Designing a minibinder against a Vibrio N-acetyltransferase

The site on this Vibrio N-acetyltransferase mixes aromatic rings and methionine with acidic side chains and exposed loop backbone. A binder has to cover the greasy parts while supplying partners for the polar groups it takes out of water. The structures and outcomes described here are computed predictions that no experiment has verified.

Target sequence: MDILSAQKEDLFAIYKLENTLFGEHAYPQFFFRQAFDCWGESLLVAKEGKQVAGYILLTTSTNAHQYWIMSLAVDIQHRGKGIARSLLENVIAPLKLGSSVKLTVDPKNQPALSLYLSLGFKTLEEEAHYFGDEESRLVMELVK

Starting binder, a helical protein of 75 residues: MTEEAVIRAFPDPFQRRALRELLRRLNAEQKEEFFEEFERLDDRDRRSLVRNPERFFRFLARFMRKFGLDDFFFR

A model of the two together, with the target as the first chain:
């Protein structure tokens, strides 16, 4: 299992994985070409041979030291192998000390919440109506 | 709100670029629907879209799917 910067030929596989896991909330396919062009150094894939088993996207905004995890996805057949942790560690490793990394997570997603807590993420706030009245999300932050 | 006023609501250049890319893909009726939904957001939701780019881009993605634009890029 290799953690690598995405290449152009990976973008369709990334989109398929995103679409399968996020459904109606999935980023559209053109988004990944934009992400590749704008945030390519922070668009990482986990590959087993040529197969994309997971991906992570971190923004590299012009605001120094503040970043968001835009998506973290691991293929269902590759879960339980520490891929999500490896993707997180690799995308965060090159950031300067003191950098803020934020994400959102469904508070009912205990495996993801446990992973983020184990990496040092802390809950900042809850957005009770993230997709309207039916959904809430926790905003979590890691300061490197 | 006008198209320009909506774009100016987002100081982040990446958010502005994404909005321009989406709006370029929409016809006039679809743009009007987008602007009407944006105008219905309260101040809290607008601030969240500005400060949380993940929420922002998923908001745009909903419109892309609603208008069937996702299939266009598969060609």
């Amino acid at each position: 299992m290799d953690i690598l910067s995405a290449q152009k030929e990976d973008l369709f596989a990334i989109y398929k994985l995103e679409n399968t896991l996020f459904g109606e909330h999935a980023y559209p396919q053109f988004f990944f070409r934009q992400a590749f062009d704008c945030w390519g150094e922070s668009l990482l894939v986990a590959k087993e041979g040529k197969q994309v088993a997971g991906y992570i996207l971190l923004t590299t905004s012009t605001n120094a030291h503040q970043y968001w995890i835009m998506s973290l996805a691991v293929d269902i057949q590759h879960r339980g192998k520490g891929i999500a942790r490896s993707l997180l560690e690799n995308v965060i490793a090159p950031l300067k000390l003191g950098s803020s990394v934020k994400l959102t997570v469904d508070p009912k997603n205990q495996p993801a919440l446990s992973l983020y807590l184990s990496l040092g993420f802390k809950t900042l706030e809850e957005e009770a109506h993230y997709f309207g009245d039916e959904e809430s999300r926790l905003v979590m932050e890691l300061v490197k | 709100m006008t198209e320009e006023a909506v774009i100016r609501a987002f100081p982040d250049p990446f958010q502005r670029r994404a909005l321009r890319e989406l709006l370029r893909r929409l016809n006039a009726e679809q743009k009007e629907e987008f602007f009407e939904e944006f105008e219905r957001l309260d101040d809290r939701d607008r601030r969240s879209l500005v400060r949380n780019p993940e929420r922002f881009f998923r908001f745009l993605a909903r419109f892309m799917r609603k208008f069937g634009l996702d299939d266009f890029f598969f060609r």

Each round edits the parent sequence, meaning the best binder so far, and is compared with it. The parent changes only where stated.

Round 1 changes asparagine 52 to tyrosine and phenylalanine 74 to threonine, and the predicted complex is less stable. In a binder loop, Tyr52 keeps the contact with target Trp68 and adds hydrogen bonds to target Glu125 and Glu127. However, Thr74 gives up the packing on target Gln29, and binder Arg51 trades its backbone hydrogen bond to Trp68 for a salt bridge to Glu125. Extra contacts need not mean a better fit.

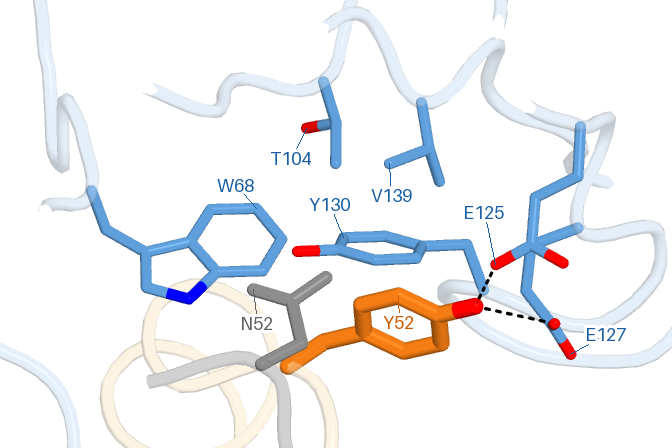
Asparagine 52 to tyrosine, with the old side chain in gray, the new one in orange, and target residues including Trp68, Glu125 and Glu127 in blue. The close-ups each come from a single predicted structure, whose polar contacts are dashed; the discussion ignores those that don't recur across predictions.

In round 2, the predicted outcome of arginine 44 to threonine and phenylalanine 73 to tyrosine is no real change in binding. Binder position 44 has no lasting contact either way. Tyr73 still lies against target Phe30 and adds a hydrogen bond to target Arg33, with no evident benefit.

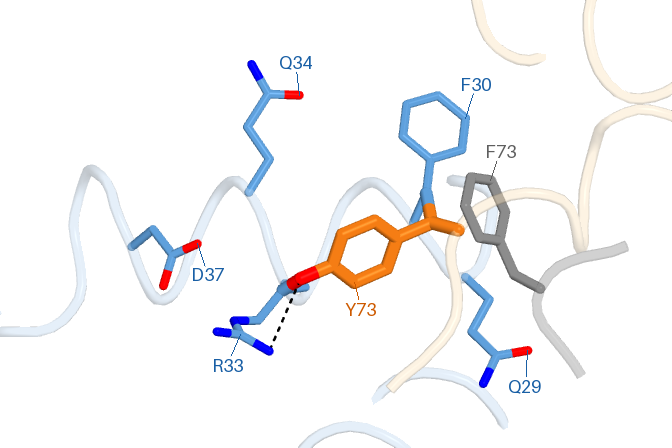
Phenylalanine 73 to tyrosine, with target Phe30 and Arg33.

Round 3 combines phenylalanine 14 to valine, arginine 17 to valine, alanine 18 to glycine and arginine 58 to lysine, and the modelled binder holds the target more loosely. In binder helix 5, Arg58 forms a salt bridge with target Glu18 and hydrogen bonds to target Ser71 and the backbone of His25 and Met70. Of these, lysine keeps only the His25 bond, plausibly because one amine cannot replace a branched guanidinium. The other edits alter few contacts, though glycine may weaken binder helix 2.

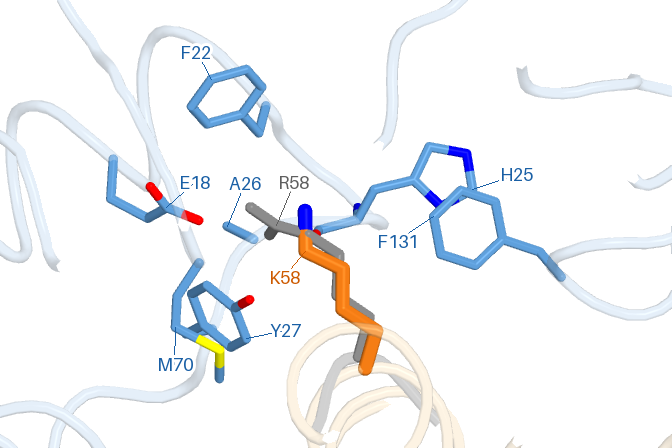
Arginine 58 to lysine, with target Glu18, His25 and Met70.

For round 4, asparagine 52 to aspartate with alanine 61 to methionine, we'd expect much weaker binding. No reliable binding arrangement emerges, so explanations are tentative. Asp52 would bring negative charge near target Glu127, while Met61 may crowd the target loop from Ala26 to Pro28, which alanine only grazes.

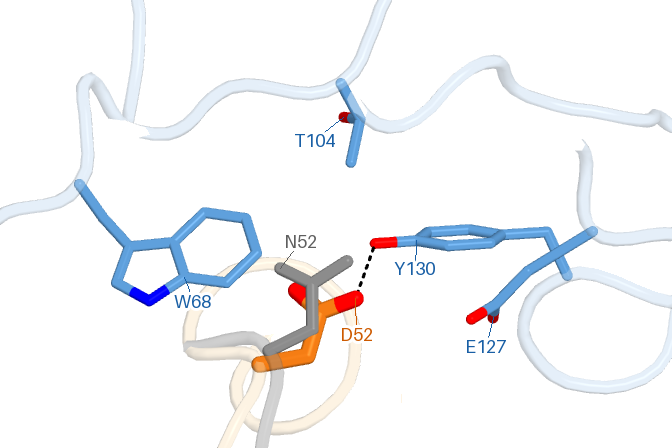
Asparagine 52 to aspartate, with target Trp68, Thr104 and Glu127.

Following arginine 58 to isoleucine and aspartate 70 to alanine in round 5, the predicted complex is far less stable, and the binder's placement is uncertain. Neither replacement can make the old side chain's polar bonds: those of Arg58 around target Glu18, or those of Asp70, in binder helix 6, with target Tyr15 and the Gln29 backbone.

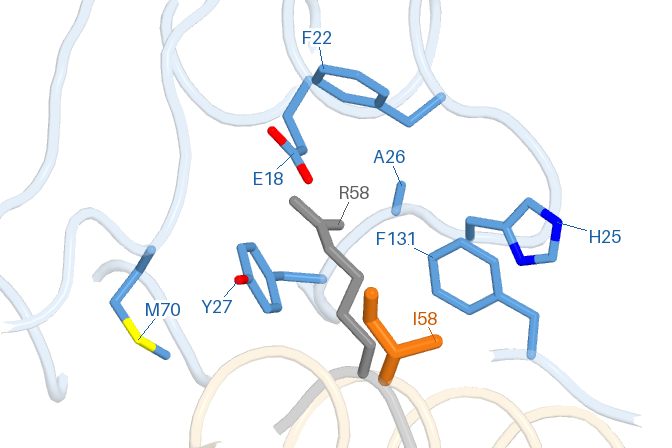
Arginine 58 to isoleucine, with target Glu18, Phe22 and Tyr27.

Round 6 changes phenylalanine 14 to leucine and alanine 18 to asparagine, and the computed outcome is a gain in binding. In binder helix 2, Leu14 stays against target Trp39 while letting go of Cys38. Asn18 hydrogen bonds to target Gln34, which alanine scarcely reaches. Pairing these amides may explain the gain, although neither edit is tested alone. This variant becomes the parent sequence.

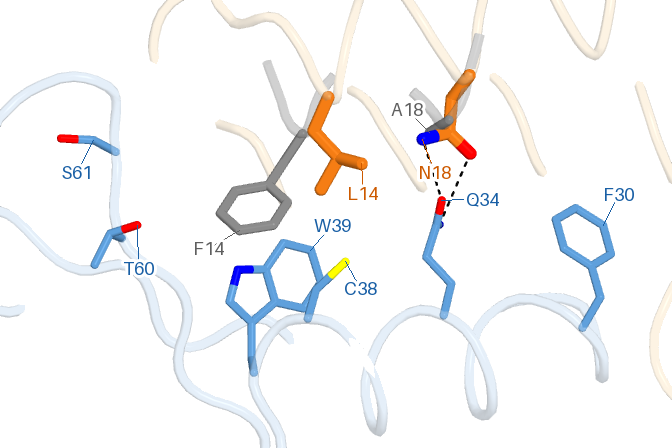
Phenylalanine 14 to leucine and alanine 18 to asparagine, with target Gln34, Cys38 and Trp39.

With phenylalanine 57 to methionine and arginine 65 to lysine in round 7, the binder is predicted to bind more tightly. Met57 keeps the contacts with target Tyr27, Phe31 and Met70 and exchanges Trp39 for Pro28; a flexible chain may settle better among these rings. Lys65 retains the hydrogen bond to target Asn19 and lies along the target's Gly23, Glu24 and Ala26. Both edits join the parent sequence.

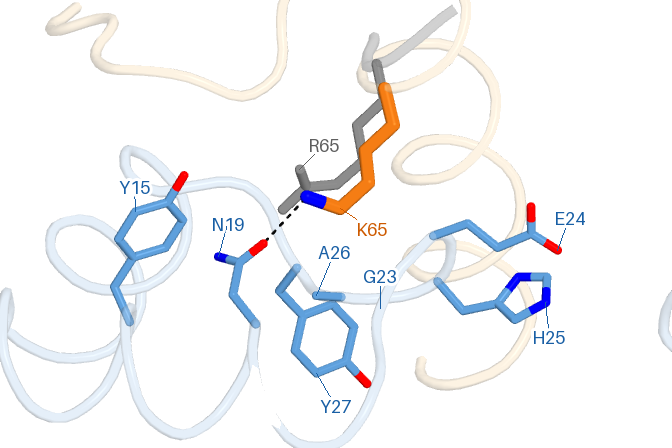
Arginine 65 to lysine, with target Asn19, Gly23 and Glu24.

Round 8 brings leucine 14 to tyrosine, arginine 58 to methionine, alanine 61 to valine and phenylalanine 72 to tyrosine, for which we'd expect much weaker binding. Met58 still touches target Tyr27 and Phe131 but makes none of arginine's polar bonds, and binder Lys65 loses its bond to target Asn19. These losses seem to outweigh a new hydrogen bond from Tyr14 to target Gln34 and the packing of Val61 on target Pro28. Tyr72 stays off the interface.

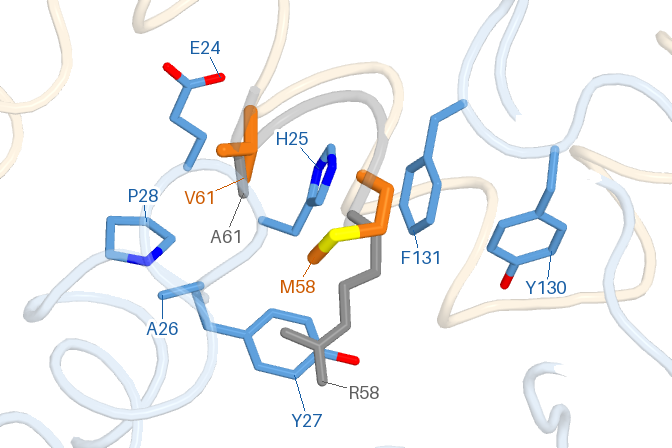
Arginine 58 to methionine and alanine 61 to valine, with target Tyr27, Pro28 and Phe131.

Following serine 48 to lysine and aspartate 70 to glutamate in round 9, the modelled complex is less stable. Lys48, in binder helix 4, rests against target Glu127 without serine's hydrogen bond, and binder Asn52 loses its bond to that residue too. Glu70 drops the backbone hydrogen bond with target Gln29, perhaps because the longer side chain shifts its helix.

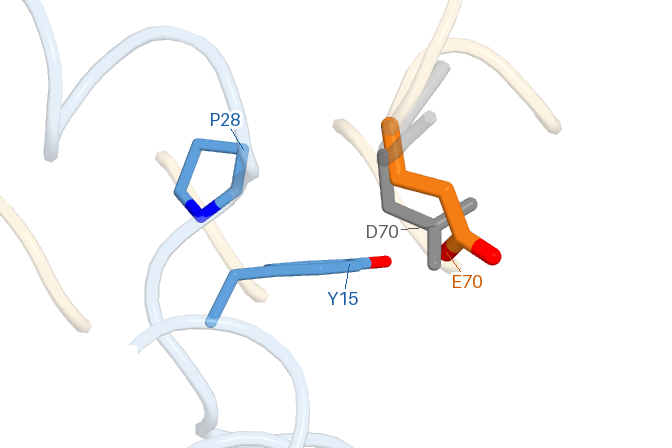
Aspartate 70 to glutamate, with target Tyr15 and Pro28.

In round 10, the computed outcome of arginine 62 to lysine and arginine 75 to glutamine is essentially unchanged binding. Lys62 moves from the fringe to touch target His25 and hydrogen bond to the backbone of target Phe131, to no apparent advantage. The binder's last residue stays free in both forms.

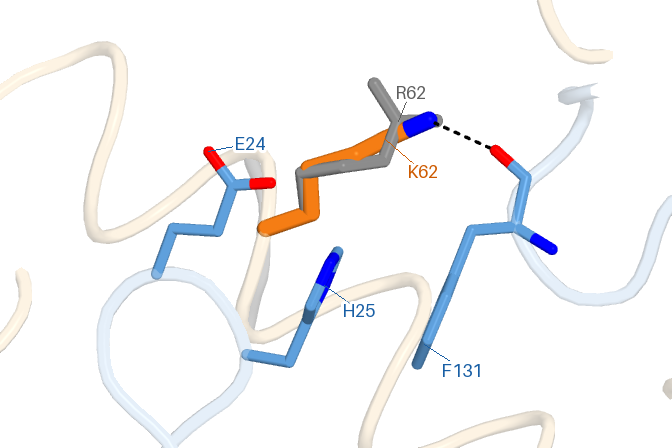
Arginine 62 to lysine, with target His25 and Phe131.

Round 11 pairs proline 53 to aspartate with arginine 62 to histidine, and the binder is predicted to bind far more loosely, with no dependable placement. Pro53, at the start of binder helix 5, sits against target Trp68 and Met70. Burying a carboxylate there would be costly, which makes it a likelier cause than the peripheral His62.

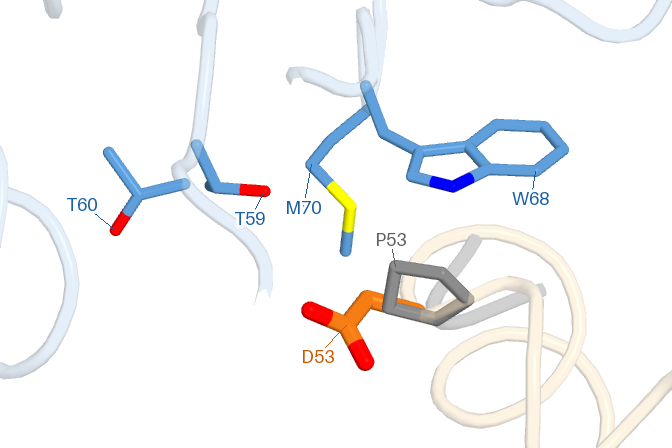
Proline 53 to aspartate, laid onto the parent's pose, with target Trp68 and Met70.

For round 12, arginine 58 to glutamate with phenylalanine 73 to tyrosine, we'd expect much weaker binding, and the binder's position is unresolved. Since the variant carrying Tyr73 in round 2 is neutral, suspicion falls on Glu58, which would face target Glu18 with a like charge.

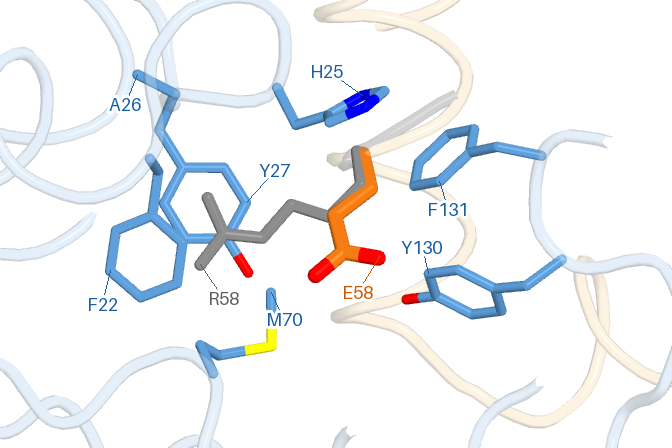
Arginine 58 to glutamate, laid onto the parent's pose, with target Phe22, His25 and Tyr27.

Following asparagine 18 to aspartate, serine 48 to proline, proline 53 to glutamine and arginine 55 to glutamine in round 13, the predicted complex is far less stable and has no settled geometry. The edits remove the Ser48 hydrogen bond and the Arg55 salt bridge to target Glu127, put a polar group against target Trp68, and add charge beside target Phe30. Any of these could contribute.

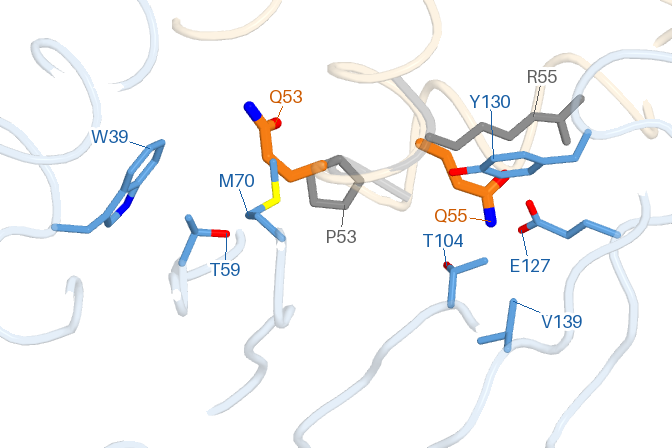
Arginine 55 to glutamine and proline 53 to glutamine, laid onto the parent's pose, with target Met70, Glu127 and Tyr130.

In round 14, the predicted outcome of leucine 14 to phenylalanine and aspartate 70 to glutamate is a loss of binding. The restored ring adds target Phe31 to its contacts with Gln34 and Trp39. Meanwhile, Glu70 again lacks the backbone bond to target Gln29, and binder Arg58 slips off target His25.

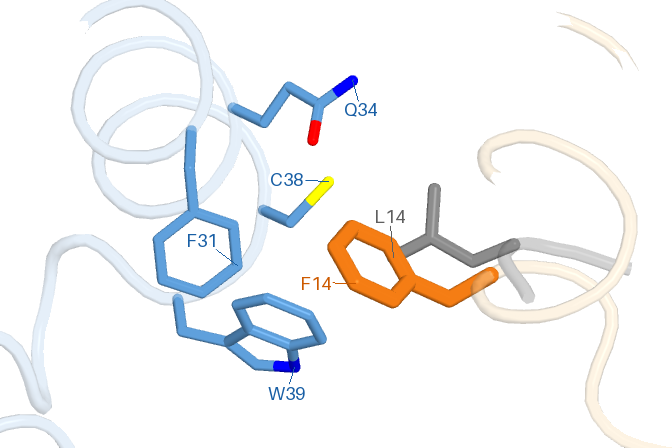
Leucine 14 to phenylalanine, with target Phe31, Gln34 and Trp39.

Round 15 combines glutamate 54 to lysine, methionine 57 to leucine, arginine 58 to aspartate and phenylalanine 72 to isoleucine, and the modelled binder holds on far more loosely. Short, acidic Asp58 hydrogen bonds to target Tyr130 and abandons arginine's network around Glu18. Lys54 exchanges hydrogen bonds to target Thr104 and Tyr130 for others to Tyr27 and the Met70 backbone. Leu57 loses target Pro28, and Ile72 makes no lasting contact.

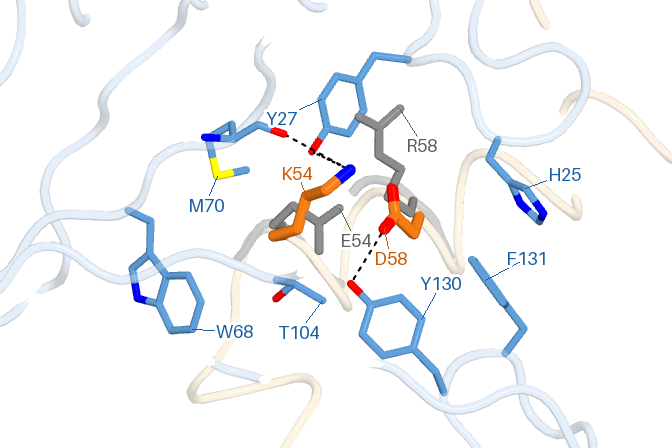
Arginine 58 to aspartate and glutamate 54 to lysine, with target Tyr27, Thr104 and Tyr130.

For round 16, proline 53 to serine with alanine 61 to arginine, we'd expect much weaker binding, with no convincing fit to the target. Serine offers less nonpolar surface to target Trp68 and Met70, and arginine is probably too bulky to lie beside the target loop around Tyr27.

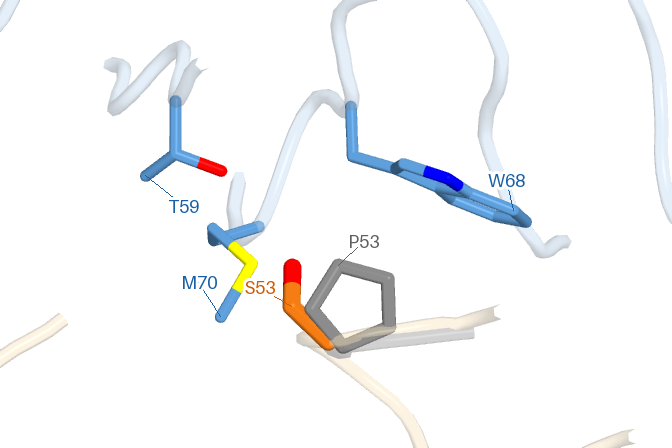
Proline 53 to serine, laid onto the parent's pose, with target Trp68 and Met70.

Following aspartate 45 to glutamate, arginine 55 to leucine, alanine 61 to serine and aspartate 70 to glutamate in round 17, the computed complex is less stable. Leu55 keeps the packing on target Tyr130 but loses the salt bridge to Glu127 and the bond to the His129 backbone. Glu70 has no lasting contact, while Glu45 and Ser61 only brush the target, as their predecessors do.

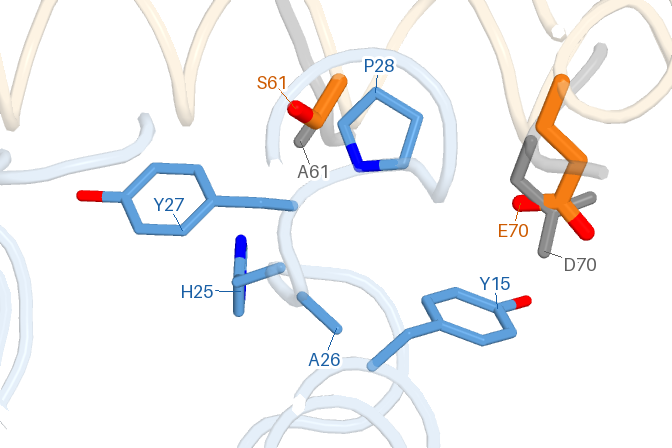
Alanine 61 to serine and aspartate 70 to glutamate, with target Tyr15, Tyr27 and Pro28.

Round 18 makes arginine 51 to alanine, alanine 61 to serine, methionine 64 to isoleucine and phenylalanine 72 to lysine, and the predicted outcome is a gain in binding. Ile64 covers target Pro28 and Phe30 as methionine does, Ala51 loses the backbone bond to target Trp68, and Ser61 and Lys72 add no firm contact. These contacts do not explain the gain. It may come indirectly through binder Asp70, which now hydrogen bonds to target Tyr15 and bonds differently to the Gln29 backbone. All four edits are kept.

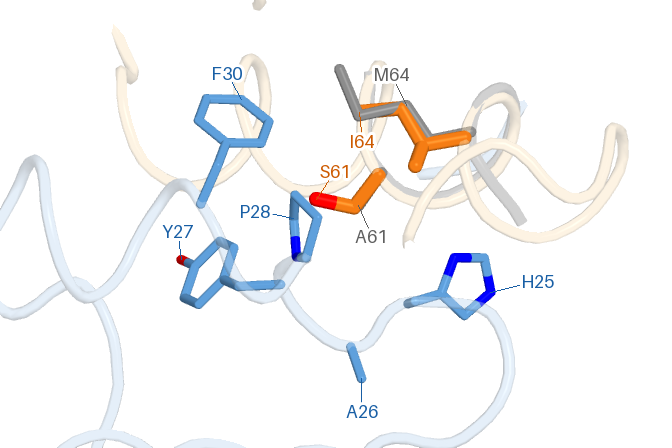
Alanine 61 to serine and methionine 64 to isoleucine, with target Tyr27, Pro28 and Phe30.

The best design overall carries the edits of rounds 6, 7 and 18. It is predicted to bind far better than the starting binder, with a confidently modelled interface.

Final binder: MTEEAVIRAFPDPLQRRNLRELLRRLNAEQKEEFFEEFERLDDRDRRSLVANPERFMRFLSRFIKKFGLDDKFFR

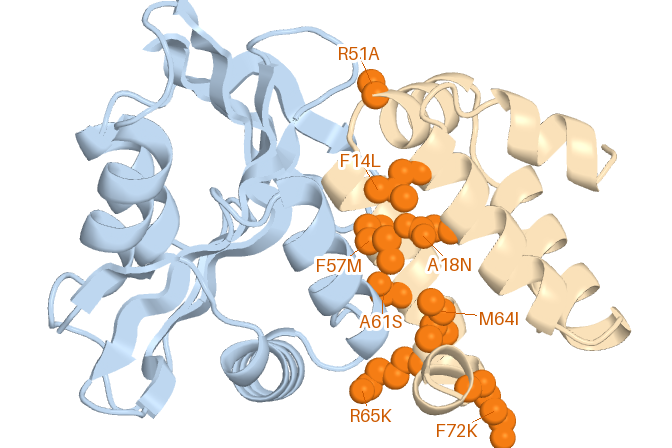
The final complex, with the target in pale blue, the binder in pale orange and side chains that differ from the start as orange spheres.

The predictions favor a binder anchored by helix 5, with the caveat that edits are only ever tested in groups. Arginine suits position 58, where it reaches target Glu18 and nearby backbone; every variant replacing it fares worse. Binder Pro53 covers target Trp68 and Met70, while Ser48, Asn52, Glu54 and Arg55 supply polar partners for the target's Thr104, Glu127 and Tyr130. Nonpolar side chains at binder positions 57 and 64 cover target Pro28 and its aromatic neighbors. Around this core, the predictions favor leucine at 14, asparagine at 18, lysine at 65 and aspartate at 70. They argue against polar replacements at 53, acid at 58, anything larger than serine at 61, and lengthening Asp70 to glutamate.